# Shaping a minibinder against hydroxyquinol 1,2-dioxygenase

A phenylalanine, with a tyrosine nearby, gives this site on hydroxyquinol 1,2-dioxygenase from Burkholderia contaminans its aromatic character. A 70-residue minibinder lays its second helix across both rings, runs a long loop beside a target strand, and rests its first helix on a neighbouring patch. All structures and outcomes here are computed predictions, untested by experiment.

Target: MIGLAISSVSVVPMPEVNSSPRKLTAPRGLFETVSYEKVVAGKNLEYVIEVLRTDGQSPWFACSHDEFVIQMDGEVRIEFIRLDTPPQAGRGTVSAGTQPAGRKMGYVVLRQGHQALLPAGCAYRFTASRPGVALVQTVLGELSVEKWADICLH

Starting binder: MKKNRKKKRYLKVKDIKGMTPKEQRKLFLKVFFDGDEEGDSDDELATILDVTDDEILFVLNLNFNDFKEN

Co-folded model of the target and the binder:
Amino acid sequence: MIGLAISSVSVVPMPEVNSSPRKLTAPRGLFETVSYEKVVAGKNLEYVIEVLRTDGQSPWFACSHDEFVIQMDGEVRIEFIRLDTPPQAGRGTVSAGTQPAGRKMGYVVLRQGHQALLPAGCAYRFTASRPGVALVQTVLGELSVEKWADICLH
Amino acid sequence: MKKNRKKKRYLKVKDIKGMTPKEQRKLFLKVFFDGDEEGDSDDELATILDVTDDEILFVLNLNFNDFKEN
Repeated sequence: MIGLAISSVSVVPMPEVNSSPRKLTAPRGLFETVSYEKVVAGKNLEYVIEVLRTDGQSPWFACSHDEFVIQMDGEVRIEFIRLDTPPQAGRGTVSAGTQPAGRKMGYVVLRQGHQALLPAGCAYRFTASRPGVALVQTVLGELSVEKWADICLH
Repeated sequence: MKKNRKKKRYLKVKDIKGMTPKEQRKLFLKVFFDGDEEGDSDDELATILDVTDDEILFVLNLNFNDFKEN
């Protein structure tokens, strides 16, 4: 079983900075993002790792498939609503609106290094009282923001 | 089916190593369905995976295999 996970290691989320004048400014680019903007930090085909600046309250998100979140820095609270009408088919994260209709399913609090599942059919909303960083593993979708090409050209 | 009160659990990567992706998903999903099935809940959910810096790449690749439906 573990061997299958190893065969997928080739997905590299962080680009390597080389000695050329075209340096990657990823740290500065990350700090310049809007909170909860889902910035693609790694991509292999349609599979993505998105970095989110967790500061304040996010929109409600949802997805037709499972996603995973890892808090990399700081603390975040994530509330869940099991949607009455979950997203049908589709790829990647969608907006769940301002008042998702469904049953409240509780919350998790993630600190640095904590992972949680973001289940298909549940809306979720982040809340952070201090700035932090989360990674969301998902599939490239309408809310995904691809900024690395601009950064790499700097 | 469970003890008298929910407790937040911090699983380690060792605790899920050797599980199939399906078993891992069931473990995590249980946090949403193991309690009262009726009405709203404002409780803290029970299960979080605690991942060390050295384990990040391993976990990311394990999760990608779930997407591919190994």

Each mutant carries one or more swaps in the binder and is compared with the working design, the best so far.

## The loop and its flanking helices

The first mutant changes Asp40 to Glu. The aspartate lies in the loop, touching target Lys104 and hydrogen bonding to its backbone. Predicted binding is essentially unchanged, and Asp40 stays. The longer glutamate rests against target Arg103 instead, apparently trading one contact for a comparable one.

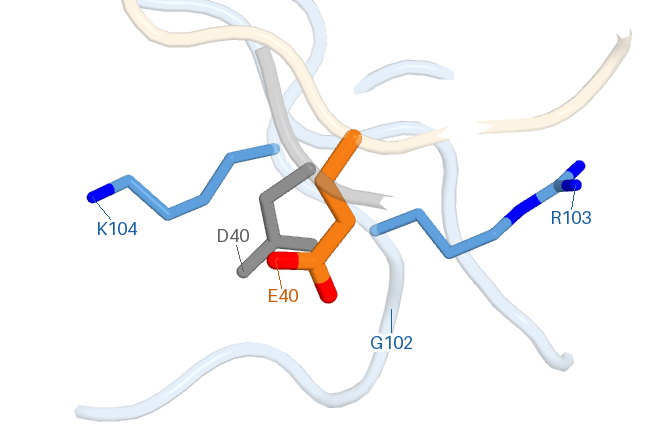
Asp40 to Glu near target Arg103 and Lys104, with the old side chain gray, the new one orange and target residues blue. Throughout, dashed lines are the polar contacts of just the one model drawn; only those that persist from model to model count as bonds in the text.

Next come Glu37 to Leu, Asp40 to Leu and Leu60 to Gly. Glu37, in the first helix, makes a backbone hydrogen bond with target Arg103, and Asp40 meets target Lys104. Leu60, in the second helix, touches target Ile49 and Gln137, with a backbone hydrogen bond to the latter. Predicted affinity is lower, and the model cannot place the mutant reliably. Losing acids near basic residues could hurt, as could putting flexible glycine in a helix.

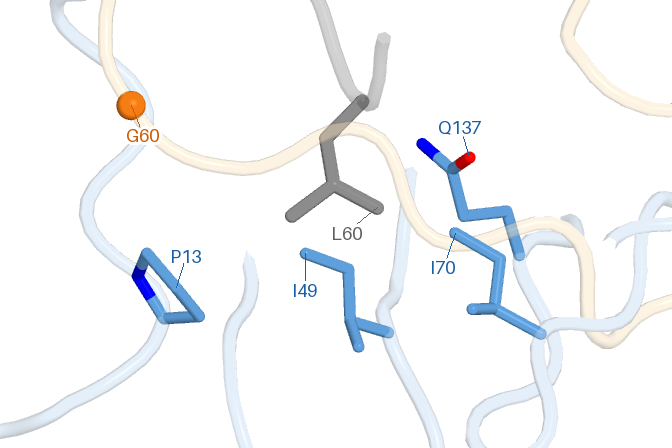
Leu60 to Gly, overlaid on the working design's pose, with target Ile49, Ile70 and Gln137.

## Around target Phe68

Phe67 to Leu alters a second-helix residue that contacts target Tyr47, Glu67, Phe68, Gln137 and Thr138. Predicted binding is greatly improved, and this becomes the working design. Leucine keeps all those neighbours except Glu67. A smaller, still hydrophobic side chain probably fits between the target's rings more comfortably.

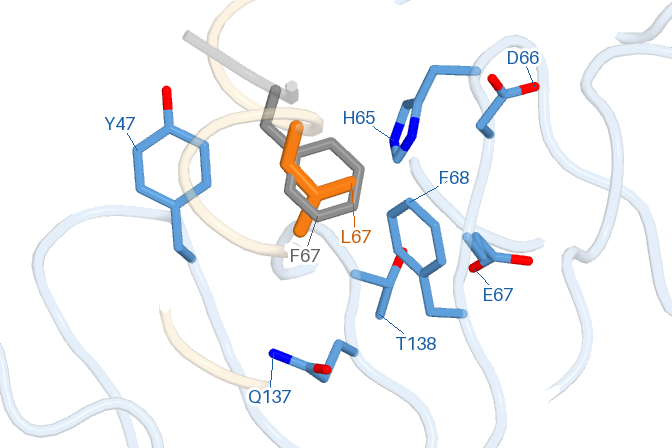
Phe67 to Leu among target Tyr47, Phe68, Gln137 and Thr138.

Another mutant combines Ser41 to Glu, Ile48 to Asn and Leu60 to Phe. In the loop, Ser41 pairs its backbone with target Lys104 and Gly106, and Ile48 covers target Val108, Leu110 and His114. Leu60 still meets target Ile49 and Gln137. By the model, this mutant is far less likely to bind, and no dependable pose emerges. Polar asparagine may suit its greasy patch poorly, or phenylalanine may crowd its site, but the effects cannot be separated.

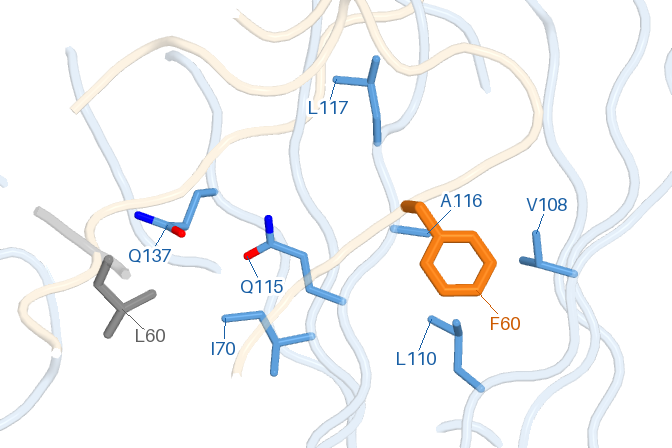
Leu60 to Phe, overlaid on the working design's pose, with target Ile70, Gln115 and Gln137.

Asp66 to Ile changes a second-helix residue lying against target Phe68. Predicted affinity is much higher, and the swap is kept. Isoleucine touches the same ring, which binder Phe28 now also reaches, although binder Leu67 loses target Thr138. A hydrocarbon is probably a better cover for an aromatic ring than a carboxylate, which is costly to strip of water.

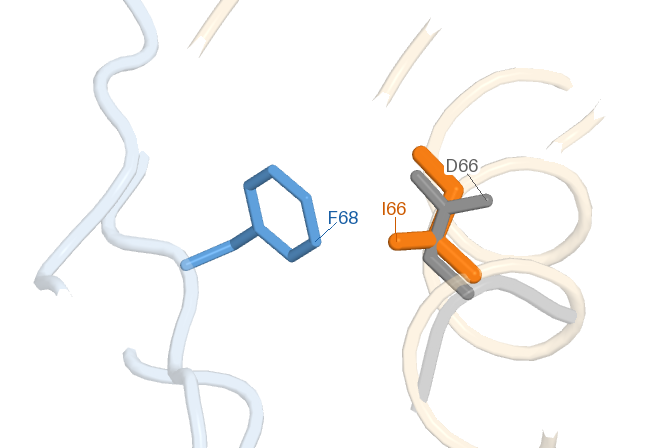
Asp66 to Ile beside target Phe68.

At the binder's C-terminus, Asn70 to Gln lengthens a residue that only grazes target His65. The model finds predicted binding about the same, so Asn70 remains. Glutamine reaches target Asp66 and hydrogen bonds to its side chain and backbone. Such bonds may gain little at a chain end, where water competes for them.

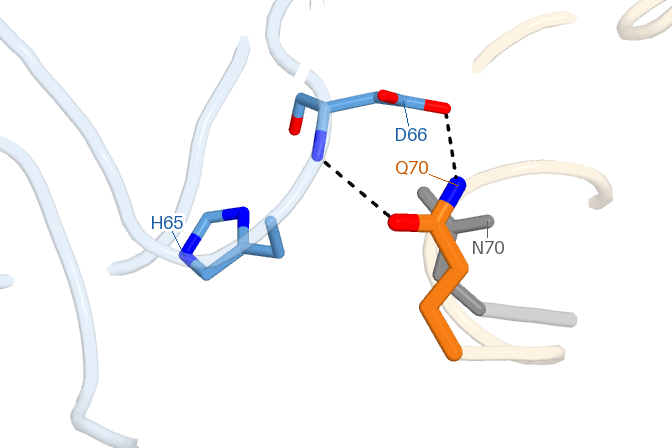
Asn70 to Gln near target His65 and Asp66.

## Along the strand carrying target Tyr107

Phe33 to Asp, Asp43 to Ser and Glu44 to Gln arrive together. Phe33, in the first helix, touches target Arg82, Met105 and Pro119. In the loop, Asp43 pairs its backbone with target Tyr107, and Glu44 leans on that residue. Predicted binding is improved, and all three are carried forward.

Asp33 has no lasting contact, Ser43 keeps the backbone pairing, and Gln44 extends along target Tyr107, Val108 and Val109, hydrogen bonding to the Val109 backbone. Binder Phe32 also gains target Cys122, and binder Asp36 gains target Met105. A closer fit along the strand may help, though this mutant alone cannot assign the credit.

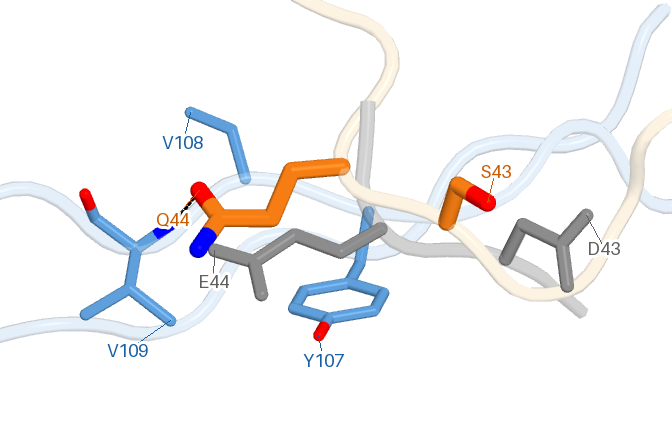
Glu44 to Gln and Asp43 to Ser along target Tyr107, Val108 and Val109.

The following mutant makes Ala46 to Gly, Ile66 to Lys and Leu67 to Met. Ala46 sits in the loop on target Val108, Ile66 on target Phe68, and Leu67 against target Tyr47, Asp66, Phe68 and Gln137. Predicted affinity is far lower, with the binder's placement left uncertain. Returning a charge to the Phe68 ring is a plausible cause, but glycine may also loosen the loop and methionine may fit differently.

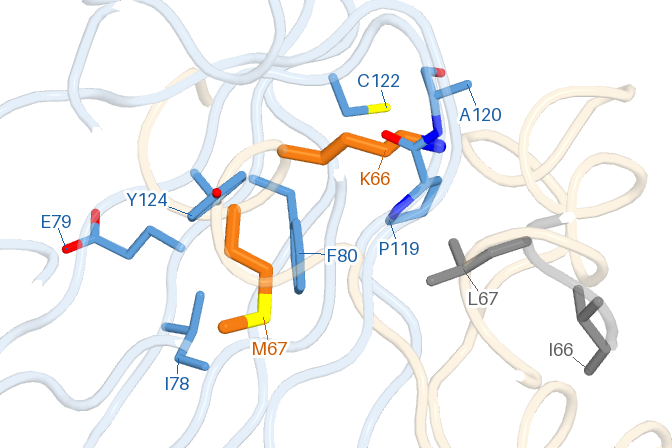
Leu67 to Met and Ile66 to Lys, overlaid on the working design's pose, with target Phe80, Pro119 and Tyr124.

Now take Phe32 to Tyr, Leu57 to Glu and Phe64 to Tyr. Phe32, in the first helix, nestles among target Phe80, Met105, Pro119 and Cys122. In the second helix, Leu57 has no consistent partner and Phe64 touches target Tyr47. Predicted binding is reduced. Tyr32 hydrogen bonds to the target Leu117 backbone and Tyr64 to target Asn44, while Glu57 stays free. However, binder Leu29, Asp36 and Gln44 each lose an interaction, so the new bonds may come at the expense of the surrounding fit.

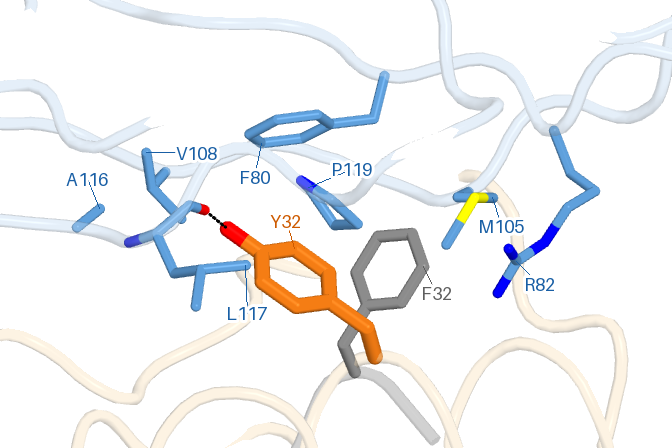
Phe32 to Tyr among target Phe80, Met105, Leu117 and Pro119.

Asp42 to Met replaces a loop residue that forms a salt bridge with target Lys104. The mutant is less likely to bind, by the model. Methionine lies against target Tyr107 instead, the pose shifts, and the salt bridge between binder Asp36 and target Arg82 disappears too. The acid at position 42 probably helps hold the binder in register.

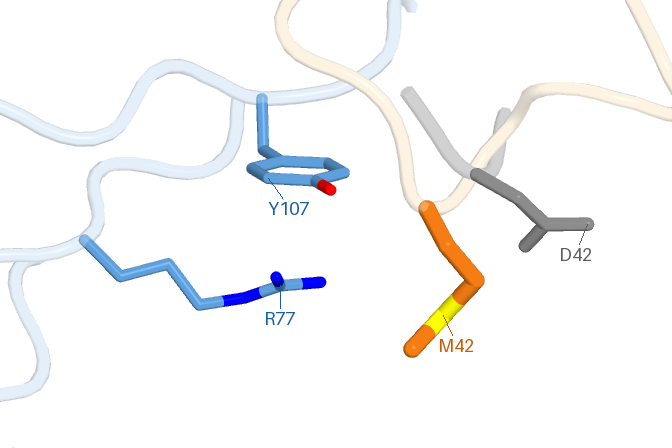
Asp42 to Met near target Arg77 and Tyr107, with the earlier binder overlaid on the mutant's pose.

Gly35 to Trp adds bulk at a first-helix position with no regular target contact. Predicted binding is effectively unchanged, and glycine is retained. Tryptophan touches target Met105 and Gly106 and hydrogen bonds to the Met105 backbone. Meanwhile binder Phe32 loses target Cys122 and binder Asp36 loses target Met105, so gains and losses may cancel.

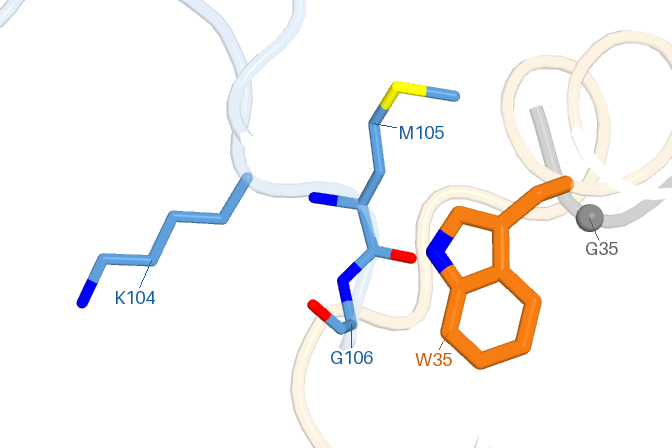
Gly35 to Trp beside target Lys104, Met105 and Gly106.

Gln44 to Glu restores the original residue where glutamine spans target Tyr107 to Val109 and bonds to the Val109 backbone. Predicted affinity is lower. Glutamate keeps only Tyr107, and nearby binder contacts rearrange. This isolated reversal suggests that Gln44 contributed to the earlier gain, perhaps because a neutral amide sits more easily than a charge along this largely nonpolar stretch.

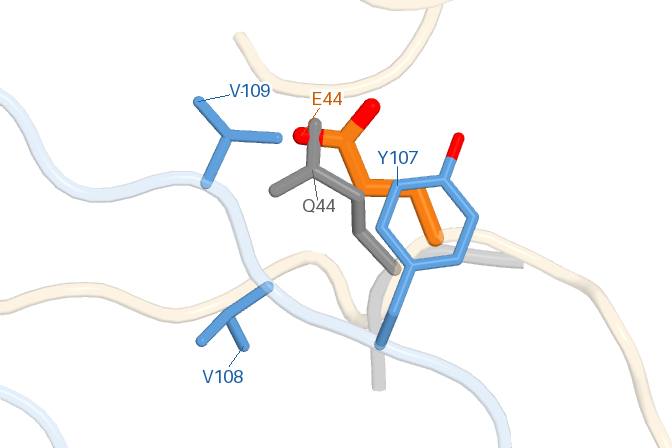
Gln44 to Glu along target Tyr107, Val108 and Val109.

## Second helix and loop contacts

Leu60 to Ala, Leu67 to Val and Lys68 to Tyr all fall in the second helix. Leu60 contacts target Ile49 and Gln137, Leu67 sits by target Tyr47 and Phe68, and Lys68 also touches Tyr47. Predicted binding is sharply reduced, and the model settles on no trustworthy arrangement. Shortening both leucines may leave gaps, and valine is a poorer helix former, though Tyr68 could contribute too.

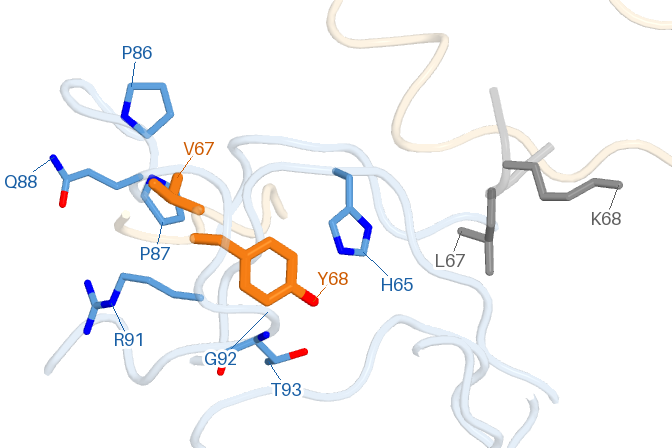
Leu67 to Val and Lys68 to Tyr, overlaid on the working design's pose, with target His65, Gln88 and Arg91.

Ala46 to His enlarges the loop residue resting on target Val108. The model rates this mutant less likely to bind. Histidine still touches Val108, but binder Gln44 loses its hydrogen bond to the target Val109 backbone. The ring may nudge the loop out of position without finding a new partner.

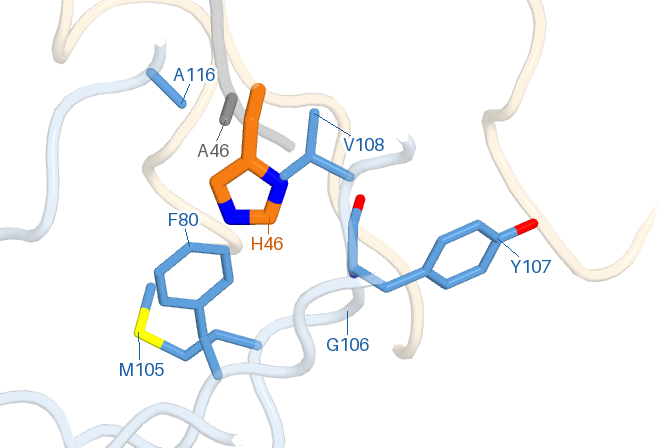
Ala46 to His near target Phe80, Tyr107 and Val108.

Asp42 to Glu, Phe64 to Leu and Asn70 to Gln span the loop, second helix and tail. The old residues respectively form a salt bridge with target Lys104, touch target Tyr47 and touch target His65. Predicted affinity is higher, and the mutant becomes the working design. Glu42 preserves the bridge, Leu64 stays on Tyr47, and Gln70 again hydrogen bonds to target Asp66. Gln70 made no clear difference alone, so the benefit may come from the other swaps or from the combination.

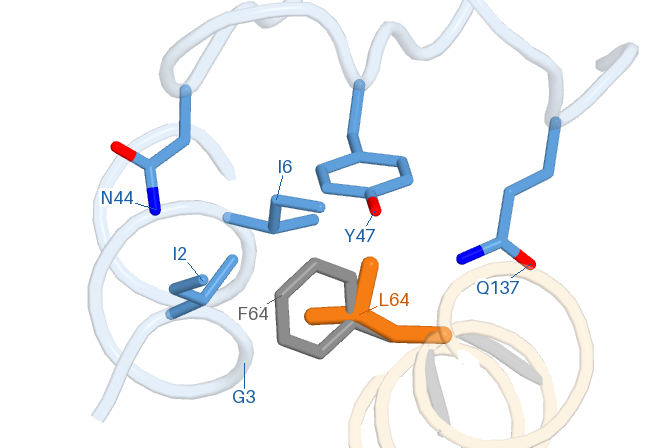
Phe64 to Leu near target Asn44, Tyr47 and Gln137.

Within the loop, a mutant joins Gln44 to Glu, Leu45 to Ile and Val51 to Ile. Gln44 lies along target Tyr107 to Val109. Leu45 touches target Met105 and Gly106 and pairs its backbone with target Tyr107, while Val51 pairs with target Gly113. Predicted binding is reduced. Yet those contacts persist, including the Val109 hydrogen bond, and Ile51 adds target Ile70 and Gln115. The contacts do not explain the drop, although Glu44 was also unfavorable alone.

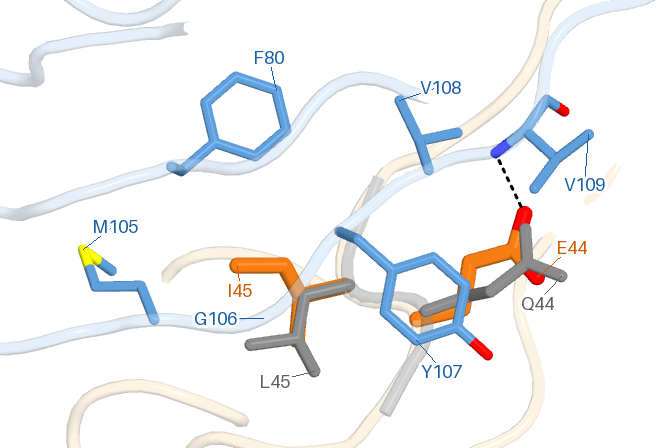
Leu45 to Ile and Gln44 to Glu along target Met105 to Val109.

Gly35 to Trp and Gln44 to Glu are then combined with Leu57 to Ala. Gly35 has no stable partner, Gln44 follows the target strand, and Leu57 now touches target Ser7 and Ser10. Predicted affinity comes out lower. Trp35 meets target Arg103 to Met105, Ala57 loses both serines, and Glu44 keeps its hydrogen bond but loses target Val108. Binder Phe28, Phe32 and Asp36 also shed contacts. The charge at position 44 is again a suspect, though not the only one.

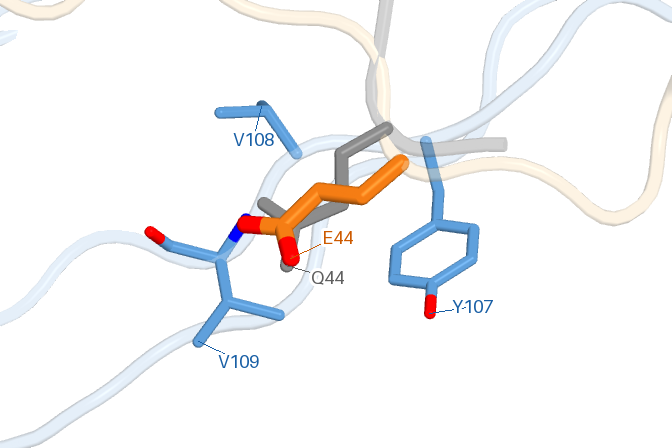
Gln44 to Glu beside target Tyr107, Val108 and Val109.

Ser41 to Pro comes with Val51 to Ile and Asn61 to Gln. Ser41 touches target Lys104 and pairs its backbone with target Gly106, Val51 pairs with target Gly113, and Asn61, in the second helix, has no persistent contact. By the model, the mutant is less likely to bind. Both pairings survive, Ile51 again reaches target Ile70 and Gln115, and Gln61 remains free, but binder Gln44 loses target Val108. Proline may constrain the loop, though the contacts give no clear answer.

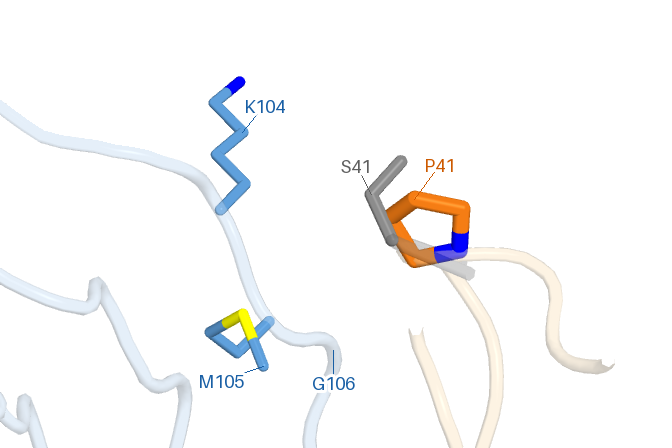
Ser41 to Pro beside target Lys104, Met105 and Gly106.

## The whole interface

The best design overall carries Phe33 to Asp, Asp42 to Glu, Asp43 to Ser, Glu44 to Gln, Phe64 to Leu, Asp66 to Ile, Phe67 to Leu and Asn70 to Gln. Its predicted affinity is far higher than the starting binder's, and its interface is modelled with confidence.

Final binder: MKKNRKKKRYLKVKDIKGMTPKEQRKLFLKVFDDGDEEGDSESQLATILDVTDDEILFVLNLNLNILKEQ

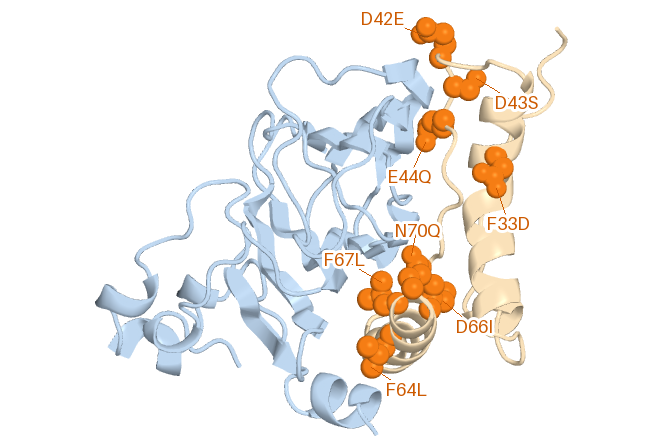
The final complex, with the target pale blue, the binder pale orange and side chains that differ from the start as orange spheres.

The predictions favor medium-sized aliphatic side chains over target Tyr47 and Phe68, most clearly binder Ile66 and Leu67. Binder Leu60 and Leu64 extend that surface, and Asn63 hydrogen bonds to target Gln115 and Gln137. In the first helix, binder Phe28, Leu29 and Phe32 cover the patch around target Phe80, Leu117 and Pro119, while Arg25 and Asp36 form salt bridges with target Asp66 and Arg82.

In the loop, the predictions favor an acid at binder position 42 facing target Lys104, neutral glutamine at 44 and a small residue at 46. Binder Ile48 covers target Val108 and Leu110, and backbone pairing runs through binder positions 41, 43, 45, 49 and 51.

The model disfavors a charge against target Phe68, a phenyl ring at binder position 67, glutamate at 44 and histidine at 46. Replacing binder Leu60 also looks risky, though it was never changed alone. Extra contacts by themselves do not ensure better predicted binding.